Q: What surface does this minibinder cover on its target, a CSD domain-containing protein from Bacillota?

The target is: MEHGIVKSFDKDKGFGFIILDDGTEVFVHYSAIEGEGFRILHEGDEVNLLVVQGAKGLQAVKVSLVSNEPTTEETEQPENKEEK

The starting binder is: MSKEDFIDYLEYLIDILEENGGDEEILDMGRRVLENDASIEELERAIRIVLKELVRILEERQNN

Folding the sequences together gives this model.
Amino acid sequence: MEHGIVKSFDKDKGFGFIILDDGTEVFVHYSAIEGEGFRILHEGDEVNLLVVQGAKGLQAVKVSLVSNEPTTEETEQPENKEEK
Amino acid sequence: MSKEDFIDYLEYLIDILEENGGDEEILDMGRRVLENDASIEELERAIRIVLKELVRILEERQNN
């Protein structure tokens, strides 16, 4: 699973590009975006993705937006391994 | 996206899946969809099935 930032996404055409942490550029089509229906991305979105090599370059096959939800440990105090 | 764009994308994904040792039944399904006069809805469904198989393969490779 790779990590990247959306470089561009054309919501009219339904495709765009993601830049991986190492600077590699990956093509993304809306069909690879996790979720139902027609999903879109926005420039600057932080994503996790699975990538394959194709003849035209790297292709995203699964893209997930990084959750903004705080991790559970921040809402908890010490000794908090219990169900909270 | 036009119907021709979906056809081209599905063809491309099928080639990738074949190179990665994808399930033959999924490959045959994709080829049949391309050979028939499939609707855009059928093409999009086939694309999602091929993508899902690629995801499965990649995730299993990471576990090995």
């Amino acid at each position: 699973m790779e990590h990247g930032i959306v470089k561009s996404f054309d919501k009219d055409k339904g495709f765009g590009f993601i830049i991986l942490d190492d600077g590699t550029e990956v093509f993304v089509h809306y069909s690879a975006i996790e979720g139902e229906g027609f999903r879109i991305l926005h420039e600057g979105d932080e994503v996790n993705l699975l990538v394959v090599q194709g003849a035209k370059g790297l292709q995203a096959v699964k893209v997930s937006l990084v959750s903004n939800e705080p991790t559970t440990e921040e809402t908890e105090q010490p000794e908090n391994k219990e169900e909270k | 996206m036009s119907k021709e764009d979906f056809i081209d994308y599905l063809e491309y994904l099928i080639d990738i899946l074949e190179e990665n040792g994808g399930d033959e039944e999924i490959l045959d399904m994709g080829r049949r969809v391309l050979e028939n006069d499939a609707s855009i809805e059928e093409l999009e469904r086939a694309i999602r099935i091929v993508l899902k198989e690629l995801v499965r393969i990649l995730e299993e490779r990471q576990n090995n």

A: It covers a strand surface bearing target H29, L50, V52, Q59, V61 and K62, flanked by a short helix at Y30 to A32 and a loop at A55 and K56. The binder mainly uses helices 1 and 3. All structures and outcomes here are computed predictions, not laboratory measurements. Each design is compared with its parent, the best binder so far.

Q: How does the binder fare with F6->Y/V55->K/L58->H?

A: The calculation strongly disfavors it. In the parent, V55 rests on target L50, V61 and K62, L58 meets target V52, and F6 grazes target Y30. The variant has no reliable pose. Polar groups may suit this greasy patch poorly, but no mutation is isolated.

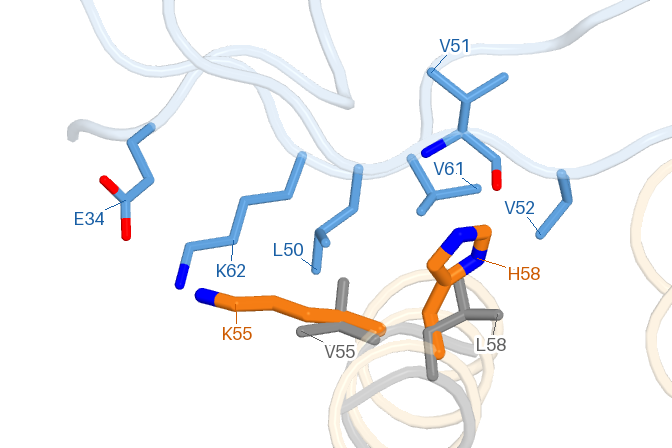
L58->H/V55->K is overlaid on the parent's pose near target L50, V52, V61 and K62, with old side chains gray, new ones orange and target residues blue. Each close-up shows one of several predicted models, with close polar atoms joined by dashes; the discussion ignores those that don't recur across predictions.

Q: What about E59->M?

A: Predicted binding is unchanged, so the parent stays. Methionine keeps the contact with target L50 but gives up the salt bridge to target K62, while binder L13 and I16 gain target Q59. The charge pair appears dispensable.

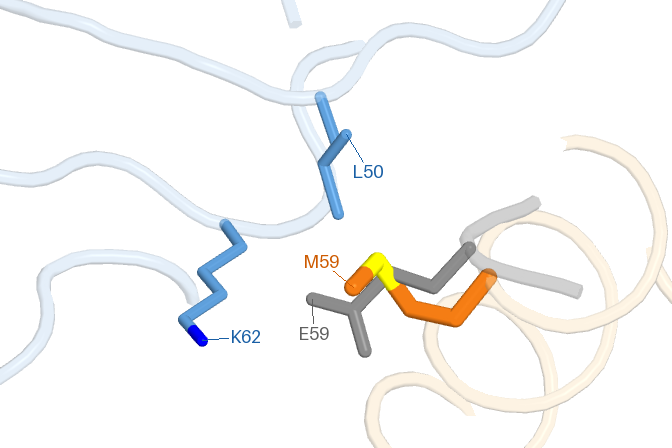
E59->M is shown beside target L50 and K62.

Q: And R48->K?

A: It is predicted to be tolerated, but is not kept. Arginine only brushes target S31 and G37, and lysine finds no lasting partner. Binder E44 stops packing against target Y30, at little apparent cost.

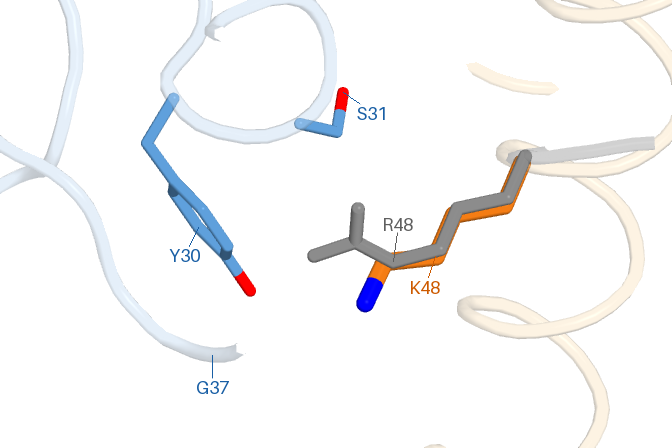
R48->K appears with target Y30, S31 and G37.

Q: What does L54->W do?

A: It is predicted to impair binding. Tryptophan keeps target V61 and adds V52, and binder Y9 and L13 gain contacts. However, I16 leaves target V52, E59 leaves target L50, and Y12 loses its hydrogen bond to target A55. The bulky ring may displace its neighbors.

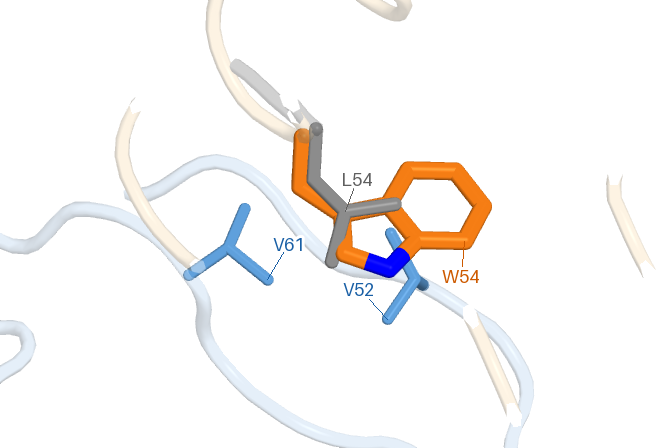
L54->W is drawn against target V52 and V61.

Q: How about Y9->H, in helix 1?

A: The score is about level, and the parent stands. Histidine still lies against target H29 but lacks tyrosine's hydrogen bond to target Q59. New contacts may compensate: Y12 bonds to the target G57 backbone, and L13 reaches target Q59.

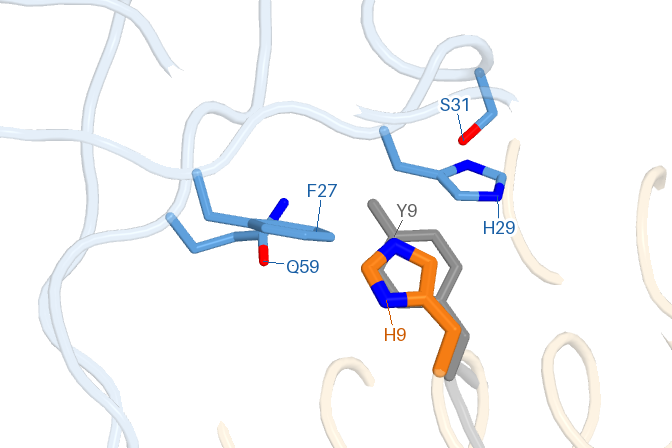
Y9->H is shown near target F27, H29 and Q59.

Q: What comes of L13->I/L54->Y/E59->S?

A: This is predicted to be very damaging. The parent's L54 covers target V61, E59 engages target L50 and K62, and L13 skims target Q59. The variant cannot be placed confidently, so contacts cannot identify the cause.

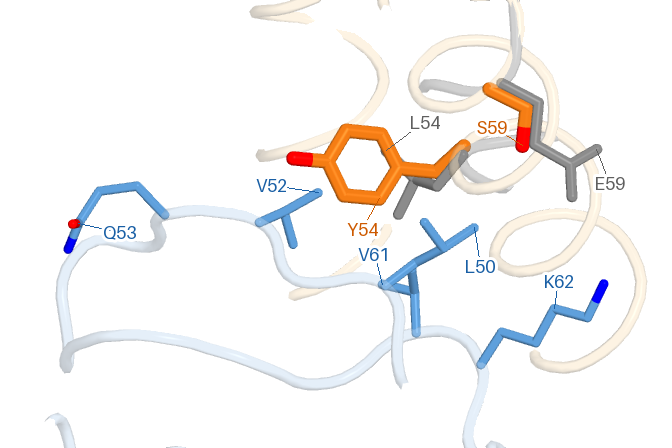
L54->Y/E59->S is overlaid on the parent's pose near target L50, V61 and K62.

Q: And Y9->A/L13->Y/V55->F/Q62->M?

A: It is far inferior by the score, with no dependable pose. It removes the ring lying on target H29 and enlarges the side chain facing target L50, V61 and K62. Either could matter, as could changing L13 and Q62, which previously made only glancing contact.

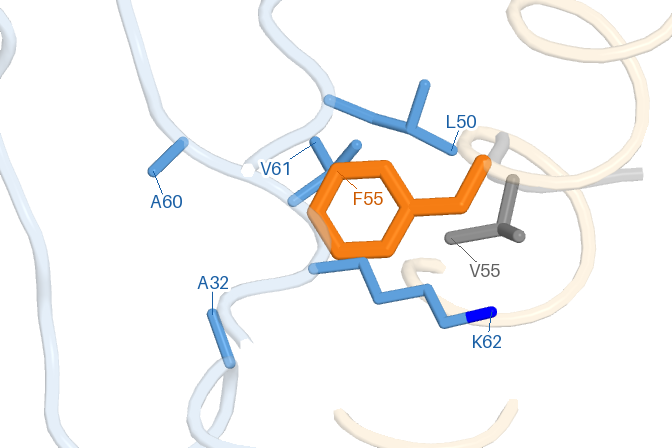
V55->F is overlaid on the parent's pose beside target L50, V61 and K62.

Q: What happens with L13->H/E44->D/R48->H?

A: Predicted binding is reduced. E44 packs against and hydrogen-bonds to target Y30, whereas aspartate hardly reaches it, perhaps being too short. Binder H13 and H48 offer little contact, Y9 loses its bond to target Q59, and L54 leaves target V61. The mutations' effects cannot be separated.

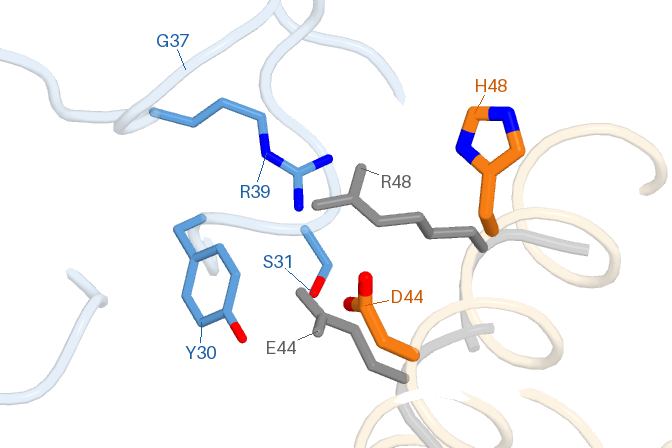
E44->D/R48->H appears with target Y30, S31 and R39.

Q: How does Y9->F/L58->V/Q62->M fare?

A: It is predicted to improve binding and becomes the parent. F9 packs against target H29 and Q59, replacing a hydrogen bond with nonpolar contact. V58 meets target L50 where leucine met V52, and M62 remains marginal. Binder M1 gains a backbone hydrogen bond with target D12. No single mutation can take the credit.

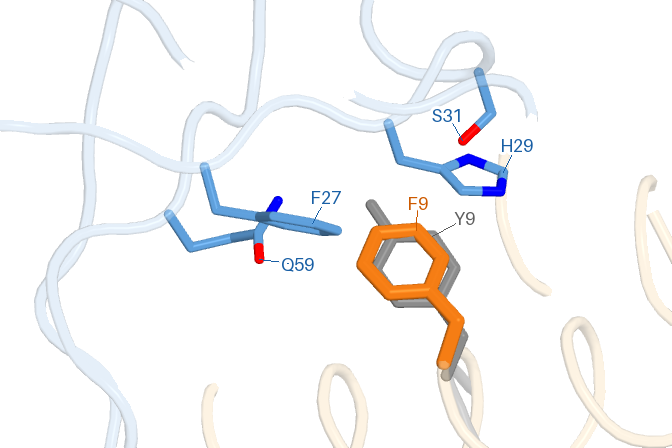
Y9->F is shown with target F27, H29 and Q59.

Q: What about L27->I?

A: The calculation is indifferent, and leucine stays. Neither side chain at this helix 2 position makes steady contact with the target.

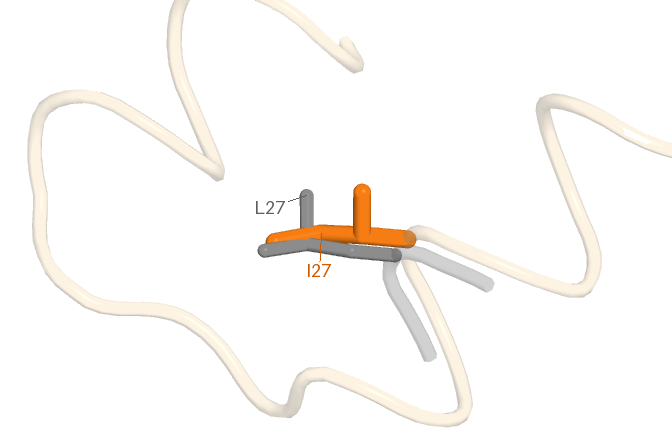
L27->I is shown with no target residue close enough to draw.

Q: And V55->A?

A: It is predicted to be tolerated, though the parent remains. Alanine keeps target K62 but loses V61, and binder M1 loses its bond to target D12. Valine's extra bulk seems unnecessary.

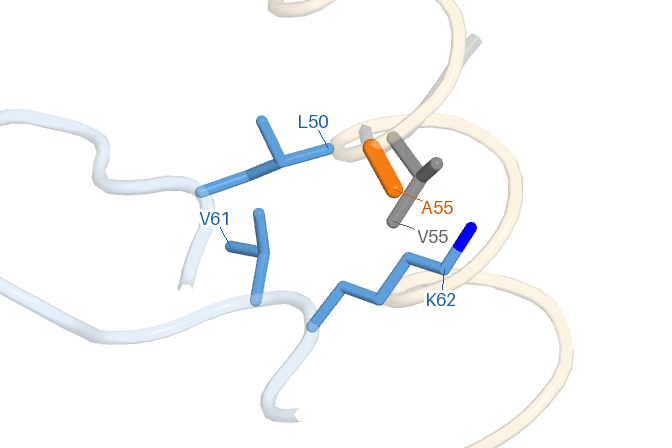
V55->A is drawn near target L50, V61 and K62.

Q: What does L51->F do?

A: It is disfavored by the calculation. Phenylalanine retains leucine's contacts with target S31, A32 and V61 and adds H29. Yet binder F6 loses target Y30, and binder M1 loses target D12. The site may fit leucine closely enough that a ring shifts the binder.

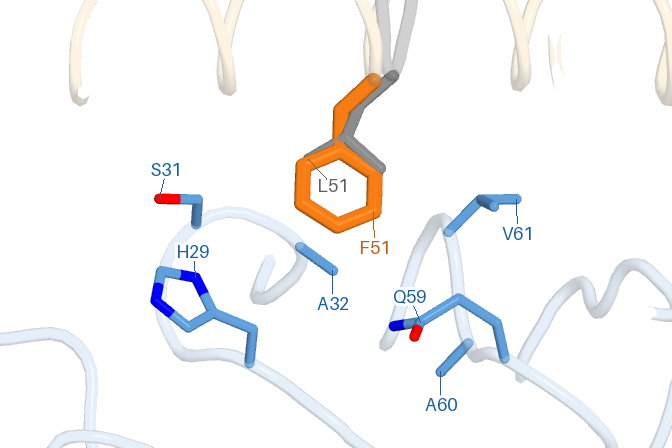
L51->F appears among target H29, S31, A32 and V61.

Q: How about L51->E/L54->F/V58->N?

A: Predicted binding is sharply reduced, and no trustworthy pose emerges. The parent's aliphatic trio covers target A32, V61 and L50. Burying a charge and an amide there is plausibly costly, and the ring may add crowding.

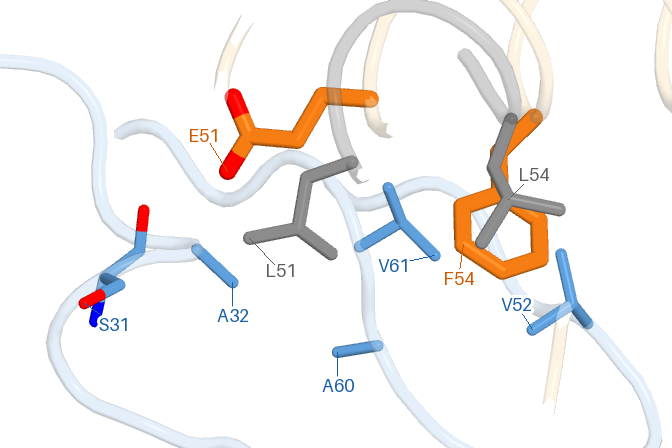
L51->E/L54->F is shown near target A32, V52 and V61.

Q: And D5->W/F9->T/L51->S?

A: The combination is predicted to be highly damaging, leaving the pose uncertain. D5 has no steady partner, but F9 covers target H29 and Q59, and L51 sits among target S31, A32 and V61. Small polar replacements probably leave both sites underfilled.

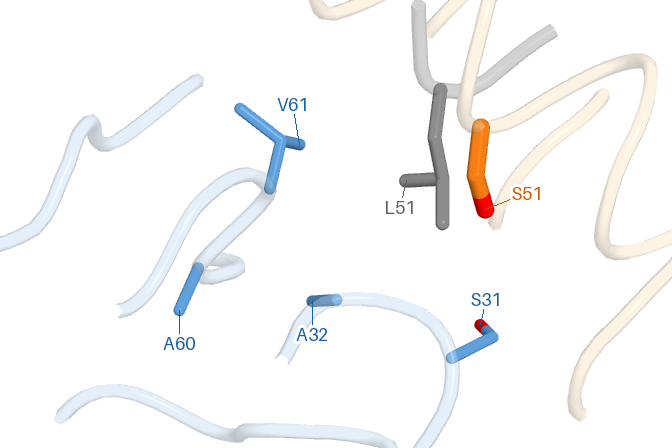
L51->S is drawn with target S31, A32 and V61.

Q: What comes of I47->L/V58->W/M62->I?

A: It is much inferior by the score and lacks a credible pose. I47 and M62 touch the target only lightly, while V58 rests on target L50. Tryptophan may be too large there, although it is not tested alone.

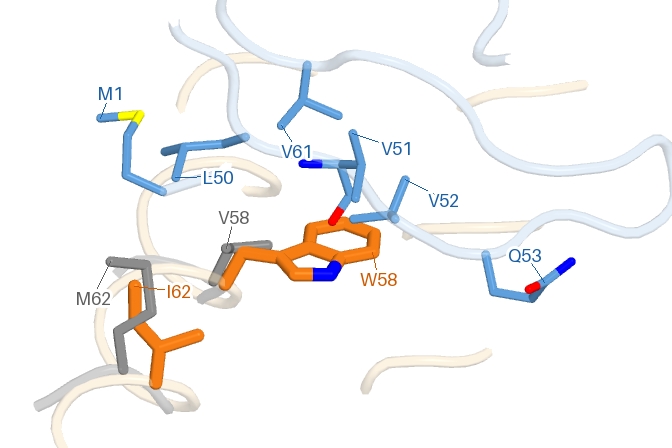
V58->W/M62->I is overlaid on the parent's pose near target M1, L50 and V52.

Q: What about Y12->I?

A: This mutation is predicted to impair binding. Tyrosine lies along target G54 and K56 and hydrogen-bonds to the backbone of target A55 and K56. Isoleucine instead touches target Q59, which binder F9 loses. A new bond from R48 to the target G37 backbone apparently cannot replace that grip on the loop.

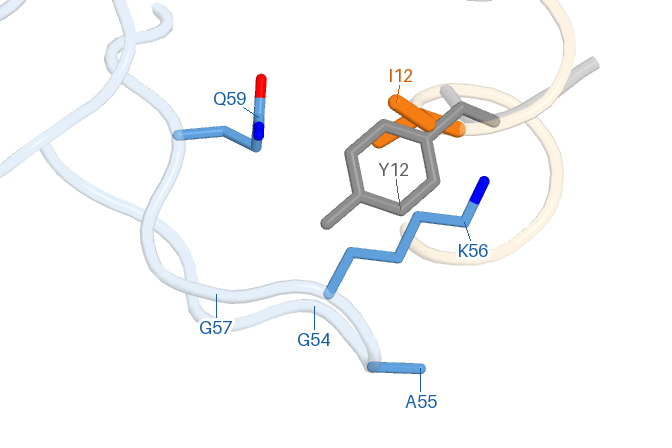
Y12->I appears beside target G54, A55, K56 and Q59.

Q: And F9->T/I16->F/I47->L?

A: The calculation heavily disfavors it and gives no reliable placement. It removes the ring on target H29 and enlarges I16, which fits against target V52, G54 and Q59; I47 merely skims target S31. Lost packing and crowding are both possible causes.

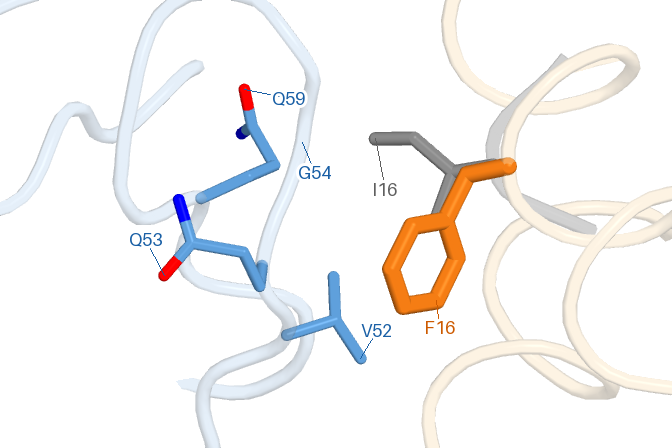
I16->F is overlaid on the parent's pose near target V52, G54 and Q59.

Q: What does M1->P do?

A: It is predicted to be advantageous and is carried forward. Methionine touches target K13 and H29 and bonds through its backbone to target D12. Proline keeps target K13 and adds F38, losing the others. Its rigid ring may sit well against that aromatic side chain.

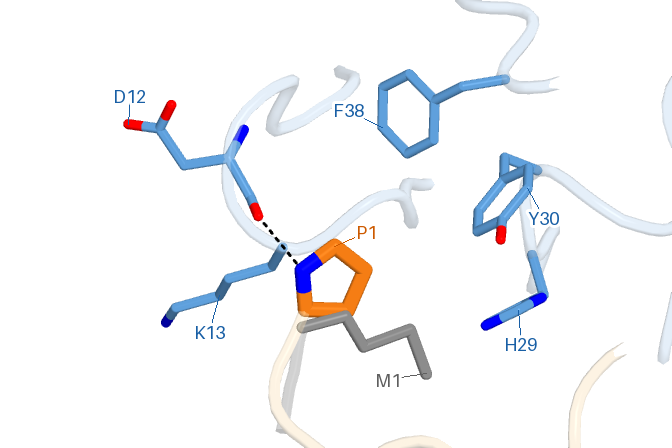
M1->P is shown with target D12, K13, H29 and F38.

Q: How does D5->G/F6->L/I47->A/V55->A fare?

A: It is superior by the score and becomes the parent. L6 only grazes target H29 and Y30, where phenylalanine packed, and A55 keeps target K62 but loses V61. Position 5 still has no steady partner, 47 stays marginal, and P1 trades target K13 for Y30. These contacts do not readily explain the gain, and V55->A alone is neutral in an earlier parent.

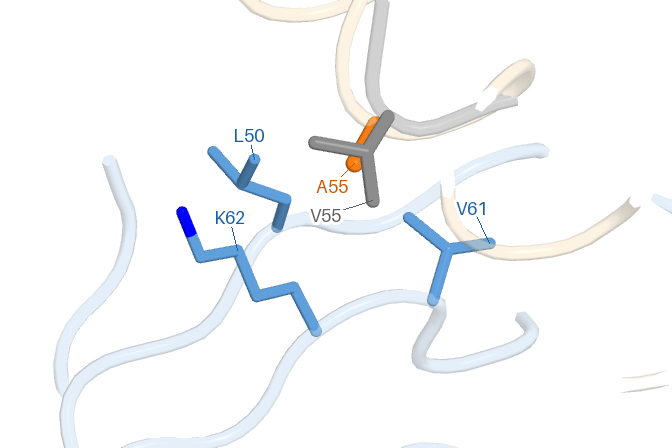
V55->A appears beside target L50, V61 and K62.

Q: Which design is best overall?

A: That parent is, with a confidently modelled interface and predicted binding far above the start. It carries M1->P/D5->G/F6->L/Y9->F/I47->A/V55->A/L58->V/Q62->M.

Its sequence is: PSKEGLIDFLEYLIDILEENGGDEEILDMGRRVLENDASIEELERAARIVLKELARIVEERMNN

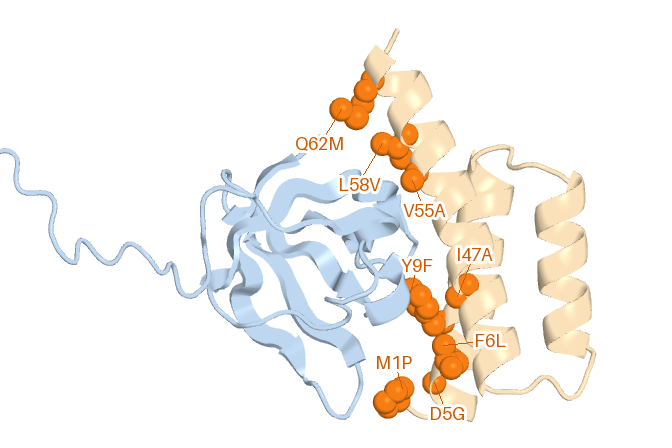
The whole complex shows the target in pale blue and the binder in pale orange, with side chains that differ from the start as orange spheres.

Q: What does this target want from a binder?

A: On helix 1, the predictions favor a ring at 9 against target F27, H29 and Q59, a tyrosine at 12 bonding to the target's loop backbone, and I16 beside target V52. On helix 3, they favor moderate aliphatic side chains: L51 and L54 on target V61, and V58 on target L50. Binder E44 and P1 meet target Y30, alanine suffices at 55, and the salt bridge from 59 seems optional.

They disfavor phenylalanine at 51, tryptophan at 54 and isoleucine at 12. Combinations placing polar residues at 51, 55 or 58, large rings at 16, 55 or 58, or small residues at 9 also fare badly, though individual blame is uncertain.